# Nanobody design against a gammaproteobacterial helix-turn-helix type 11 domain-containing protein

Target sequence: MTSKPSKTQTSFLRRLLVAHLIENDCNTVLKIVKATGMPRRTAQDTIKALHEIEVIIEQYSKGKYRVIDWGAVNKVWIENNLTHVCNVLSYPCVELELNRRTLE

Starting nanobody (both chains numbered sequentially): QVQLVESGGGLVQAGGSLRLSCAVSGRSANKLYHGWFRQAPGKEREFVAGISAIDDETYVADSAKGRFTISRDNAKNSVYLQMDSLKPEDTALYYCAANYIIFPDEMGLPGAYDYWGQGTQVTVSS

All structures and changes in binding described here are computed predictions, and none was checked by experiment.

## Round 1: D55L/E57D/D114S

These mutations alter binder Asp55 and Glu57 in CDR2 and Asp114 in CDR3. The starting design has no reliable placement on the target, so their contacts are unknown. Predicted binding is weaker, and the start remains the current lead. The variant cannot be placed either, leaving the decline unexplained.

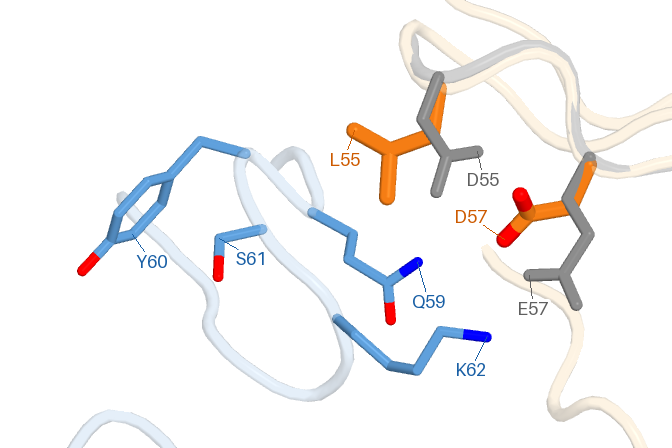
D55L/E57D near target residues 59–62, with the old binder superposed on the new pose (old side chains gray, new orange, target blue). Each close-up shows one of several predicted models, with close polar atoms joined by dashes; the discussion ignores those that don't recur across predictions.

## Round 2: I54F/N99H/I101H

Aromatic rings replace binder Ile54 in CDR2 and Asn99 and Ile101 in CDR3, none of which has known partners. Predicted affinity falls, so the start stays. The placement is still too uncertain to suggest why.

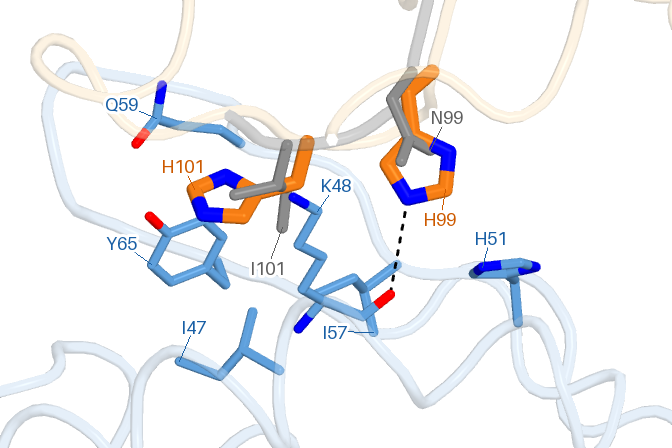
I101H/N99H with target Ile47, Lys48, His51 and Ile57.

## Round 3: I54P/D55L/N99A

Binder Ile54, Asp55 and Asn99, still without assignable contacts, become nonpolar. The predicted effect is positive, and this variant becomes the current lead. A defined interface emerges: Pro54 rests against target Glu58 and Leu55 against target Tyr60 and Ser61, while Ala99 has no lasting partner. Proline may stiffen CDR2 beside this strand. D55L also featured in round 1, so it does not guarantee a gain.

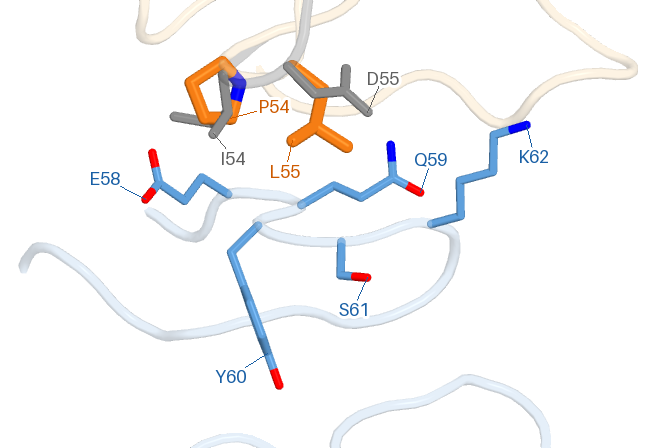
D55L/I54P along target residues 58–62, with the old binder superposed on the new pose.

## Round 4: L55Y/D114V/Y115K

Binder Leu55 lies against target Tyr60 and Ser61. In CDR3, Asp114 hydrogen-bonds to target His51, which Tyr115 grazes. The set is predicted to be harmful and is dropped. Tyr55 gains a hydrogen bond to the backbone of target Tyr60, but Val114 keeps only nonpolar contact with His51, Lys115 detaches, and binder Lys31 leaves target Ile68. These losses may outweigh the gains along the strand.

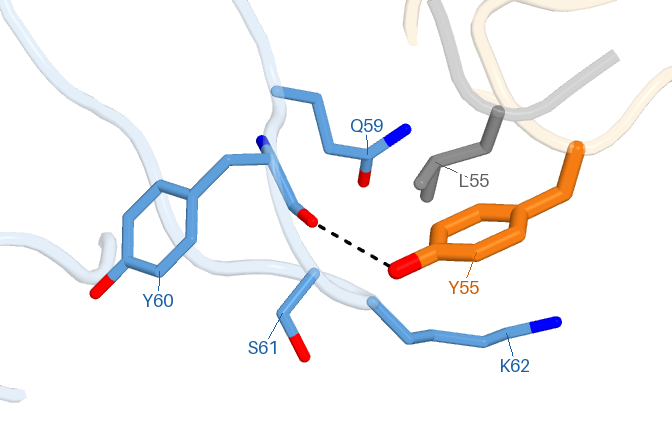
L55Y beside target Gln59, Tyr60, Ser61 and Lys62.

## Round 5: Y33Q/L55Y/F103L

Alongside a repeat of L55Y, this round changes binder Tyr33 in CDR1, which hydrogen-bonds to target Gln59, and Phe103 in CDR3, which nestles among target Val29, Gln44, Ile47, Lys48 and Tyr65. Predicted binding is much weaker, and the lead stands. No dependable pose remains. Since Tyr55 allowed one in round 4, suspicion falls on the two lost aromatic rings.

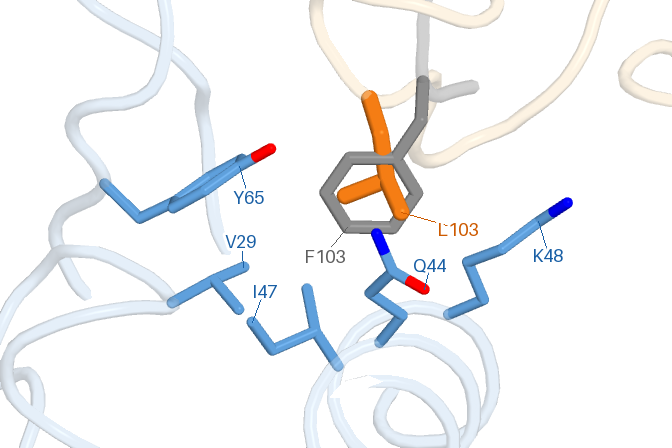
F103L among target Val29, Gln44, Ile47, Lys48 and Tyr65.

## Round 6: S28R/E57D/I101V

Binder Ser28 in CDR1 has no stable partner, Glu57 forms a salt bridge with target Lys62, and Ile101 touches target Ile47, Ile57, Glu58 and Tyr65. Predicted affinity rises, making this the current lead.

Arg28 reaches target Ile56, pairs with Asp69 and hydrogen-bonds to the Ile68 backbone. Neighboring binder Arg27 engages target Glu54. Val101 sits against target Ile47, Lys48 and Ile57, adding a backbone hydrogen bond to Lys48, while Asp57 loses the salt bridge. Better charge matching and a closer CDR3 fit could both contribute.

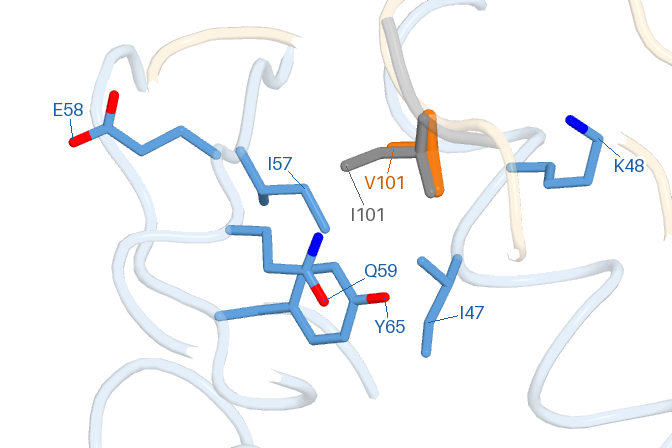
I101V with target Ile47, Lys48, Ile57 and Tyr65.

## Round 7: K31I/Y33Q/I102K

In CDR1, binder Lys31 pairs with target Glu58 and touches Ile68, and Tyr33 bonds to target Gln59. Binder Ile102 just brushes target Lys48. The predicted effect is strongly negative, so nothing is kept. The pose becomes uncertain, as it did with Y33Q in round 5, though a new lysine near target Lys48 could also be repulsive.

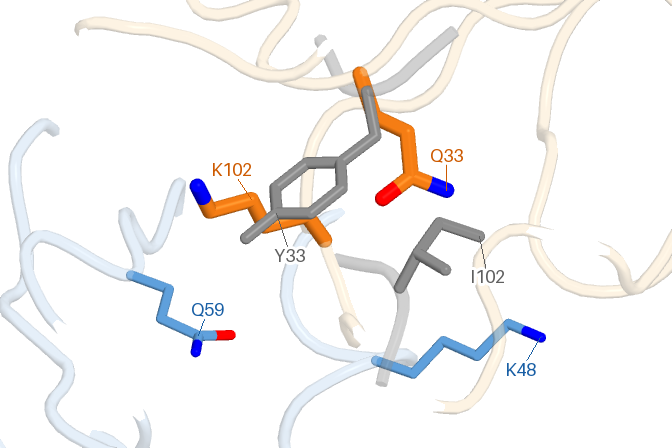
I102K/Y33Q with target Lys48 and Gln59.

## Round 8: Y100T/V101Y/D114Y

Binder Tyr100 covers target His51 and Ile56, Val101 fits against target Ile47, Lys48 and Ile57, and Asp114 adjoins target His51. Predicted affinity falls sharply, and the lead is unchanged. The model no longer settles on a placement. Tyrosine may be too large for position 101, while threonine probably covers less surface at 100.

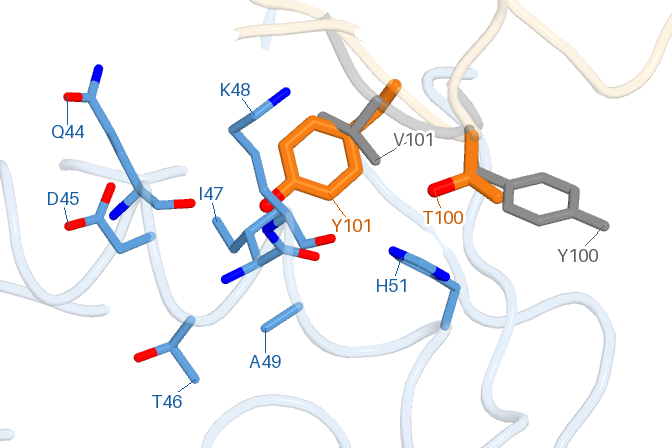
V101Y/Y100T beside target residues 44–49 and His51, with the variant superposed on the earlier pose.

## Round 9: N30E/K31A/A53M

Binder Asn30 and Ala53 have no persistent contacts, whereas Lys31 meets target Glu58 and Ile68. Predicted binding is stronger, and all three mutations enter the current lead.

Glu30 stays free, Ala31 skims target Ile57, Glu58 and Ile68, and Met53 skims target Gln59. Binder Arg28 now leans on target Ile68, and Pro54 shifts to target Gln59 and Tyr60. The salt bridges from binder positions 28 and 31 disappear, as does the Tyr33 hydrogen bond. The contacts do not clearly explain the gain, although a smaller residue 31 may let the loops settle.

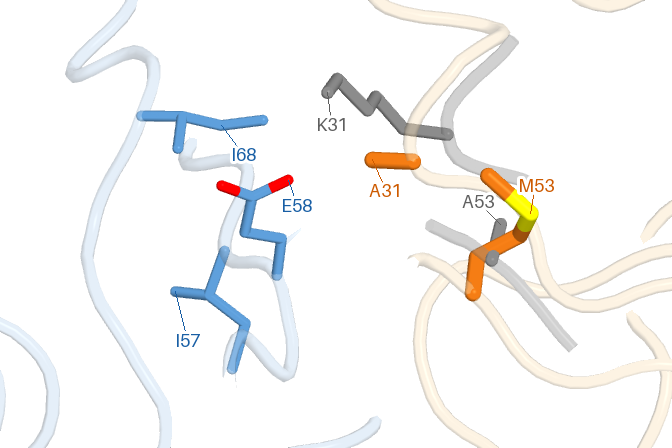
K31A/A53M with target Ile57, Glu58 and Ile68.

## Round 10: P54A/L55V/F103E

Binder Pro54 and Leu55 line target residues 59–62, and Phe103 contacts target Val29, Gln44, Ile47 and Lys48. This combination is predicted to be very harmful and is discarded. Ala54 makes only faint contact and Val55 shifts to target Gln59 and Ser61. Glu103 merely grazes target Tyr65, and binder Val101, Glu106 and Ala112 lose interactions with target Lys48. A carboxylate probably suits this largely nonpolar site poorly, loosening CDR3.

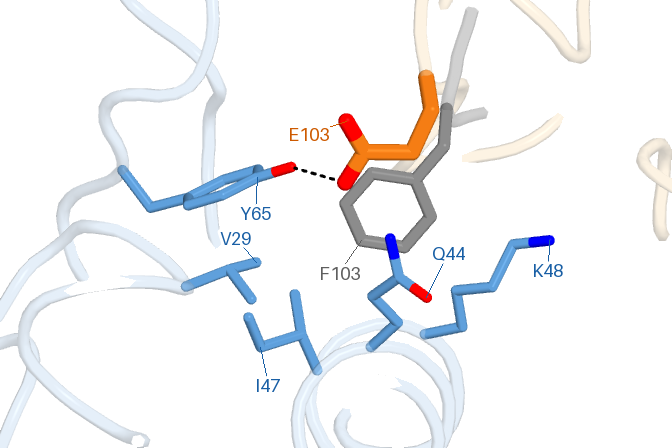
F103E with target Val29, Gln44, Ile47, Lys48 and Tyr65.

## Round 11: R28A/L55D/D56G

Binder Arg28 spans target Ile56, Ile68 and Asp69, Leu55 touches target Ser61 and Lys62, and Asp56 has no regular partner. Predicted binding is far weaker, so the lead holds. The variant has no trustworthy pose, plausibly because it gives up contacts in CDR1 and CDR2 together.

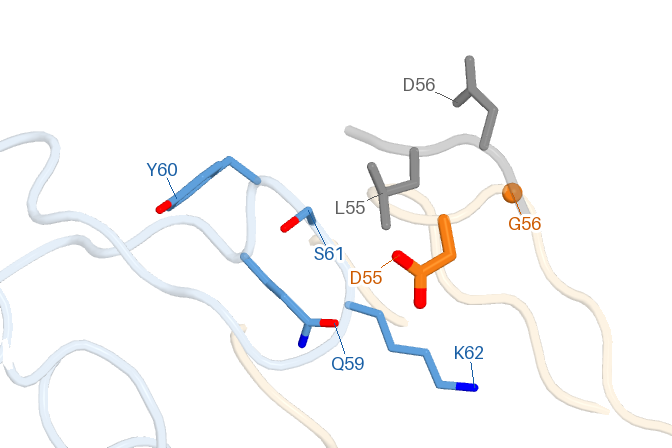
L55D/D56G near target Gln59, Tyr60, Ser61 and Lys62.

## Round 12: M53R/P54R/L55G

Binder Met53, Pro54 and Leu55 run along the target from Gln59 to Lys62, with Met53 only lightly engaged. The predicted effect is heavily negative, and the mutations are not retained. Arg53 gains a salt bridge with target Glu58, but Arg54 approaches the like-charged target Arg66, Gly55 loses contact, and binder Arg28 leaves target Ile56. One ion pair apparently cannot make up for these costs.

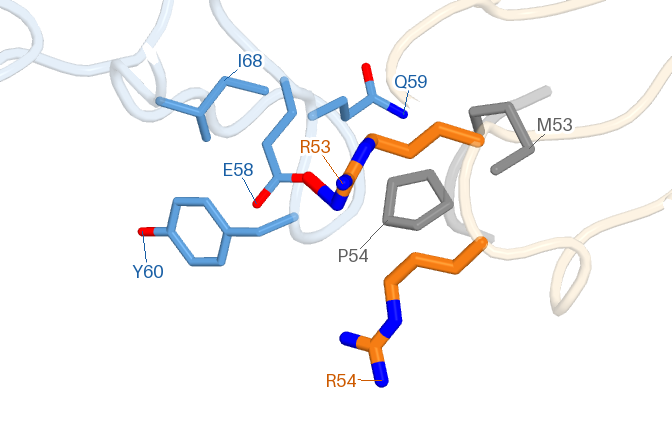
P54R/M53R with target Glu58, Gln59, Tyr60 and Ile68.

## Round 13: D57Y/V101L/A112T

In the current lead, binder Asp57 forms a salt bridge with target Lys62, while Val101 and Ala112 both make backbone hydrogen bonds to target Lys48. Predicted affinity falls steeply, leaving the lead in place. No firm pose survives. Larger side chains may crowd the Lys48 site, consistent with rounds 6 and 8, but the removed charge could also matter.

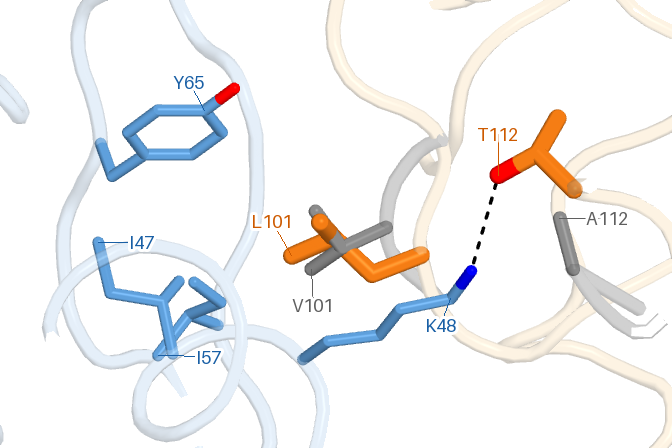
V101L/A112T with target Ile47, Lys48, Ile57 and Tyr65.

## Round 14: A31W/M53N/A112E

Binder Ala31 and Met53 make glancing contacts around target residues 57–59, and Ala112 bonds through its backbone to target Lys48. The trio is predicted to be highly harmful and is set aside. Trp31 contacts target Ile56 and Ile68, Asn53 forms a backbone hydrogen bond to target Gln59, and Glu112 pairs with target Lys48. However, binder Arg27 loses its packing and hydrogen bond around target Glu54 and Ile56, perhaps displaced by the tryptophan.

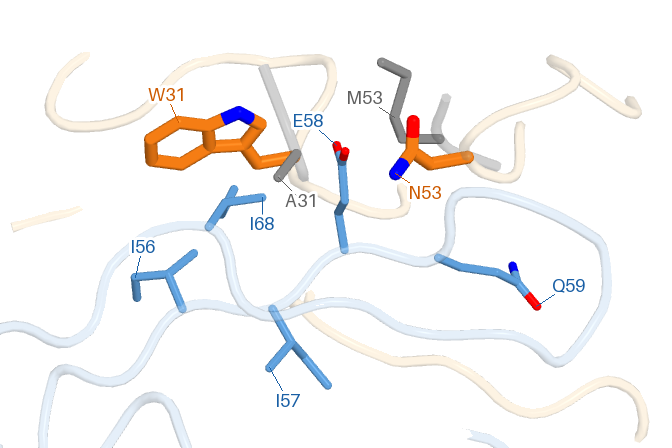
A31W/M53N with target residues 56–59 and Ile68.

## Round 15: R27D/Y100W/F103H

Binder Arg27 forms salt bridges with target Glu54 and Asp69, Tyr100 covers target His51 and Ile56, and Phe103 occupies the site by target Ile47. Predicted binding is much weaker, and the lead continues. The placement turns unreliable. Aspartate facing two acids is a likely liability, though either ring swap could add to it.

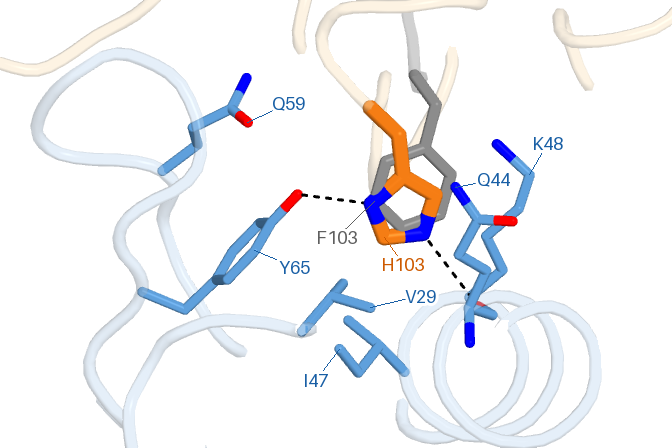
F103H with target Val29, Gln44, Ile47 and Lys48.

## Round 16: R28T/P54R/L55R

Binder Arg28 bridges target Ile56, Ile68 and Asp69, while Pro54 and Leu55 follow target residues 59–62. Predicted affinity falls a long way, so these mutations are dropped. Thr28 touches only target Ile68 and Arg55 only target Ser61. Arg54 pairs with target Glu58 this time, yet as in round 12, a new salt bridge seems a poor trade for lost packing.

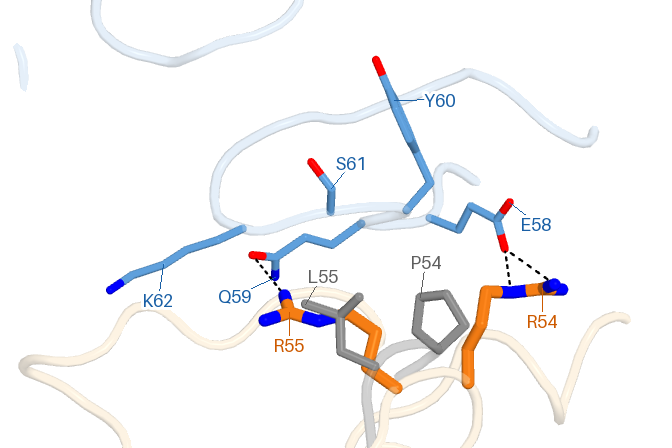
L55R/P54R along target Glu58 to Lys62.

## Round 17: R28K/F103S/D114K

The mutations replace binder Arg28 at target Ile68, Phe103 at target Val29 and Ile47, and Asp114 at target His51. The predicted effect is strongly negative, and the lead is kept. No pose can be assigned with confidence. Lysine preserves the charge at 28 but lacks arginine's flat hydrogen-bonding group, and serine probably leaves the Phe103 site unfilled.

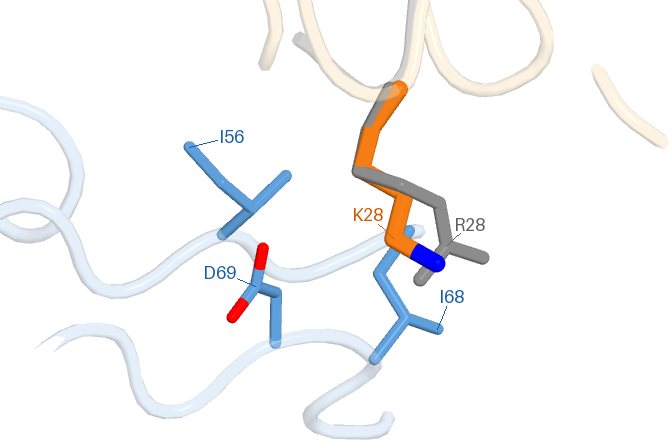
R28K with target Ile56, Ile68 and Asp69.

## What the predictions favor

The best design comes from round 9 and combines I54P/D55L/N99A, S28R/E57D/I101V and N30E/K31A/A53M. Its predicted binding is far stronger than the start's, with a well-defined interface.

Final sequence: QVQLVESGGGLVQAGGSLRLSCAVSGRRAEALYHGWFRQAPGKEREFVAGISMPLDDTYVADSAKGRFTISRDNAKNSVYLQMDSLKPEDTALYYCAAAYVIFPDEMGLPGAYDYWGQGTQVTVSS

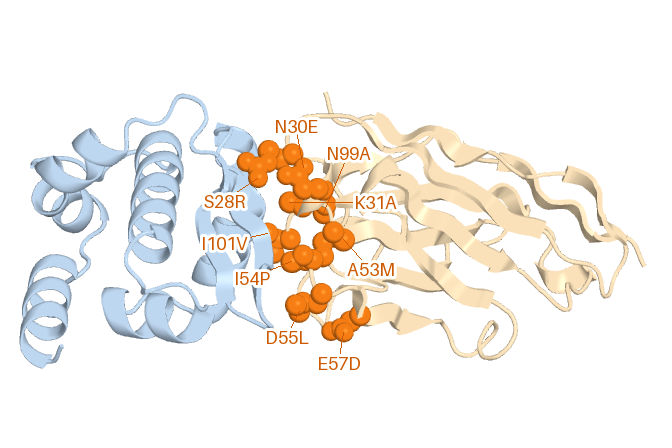
The final complex, with the target pale blue, the binder pale orange and side chains that differ from the start as orange spheres.

No mutation was tested alone, so these preferences are inferences. In CDR3, the predictions favor phenylalanine at 103 against target Val29 and Ile47, a compact valine at 101, and tyrosine at 100 over target His51 and Ile56. Target Lys48 takes backbone hydrogen bonds from binder Val101 and Ala112 and a salt bridge from Glu106, while binder Asp114 and Tyr115 meet target His51.

In CDR1, arginines at 27 and 28 suit the target patch of Glu54, Ile56, Ile68 and Asp69, with a small residue at 31. In CDR2, Pro54 and Leu55 fit along target residues 59–62, and Asp57 complements target Lys62.

The predictions argue against replacing binder Phe103, Arg28 or Tyr33, adding bulk at 31 or 101, and trading the packing at 54 and 55 for charged side chains.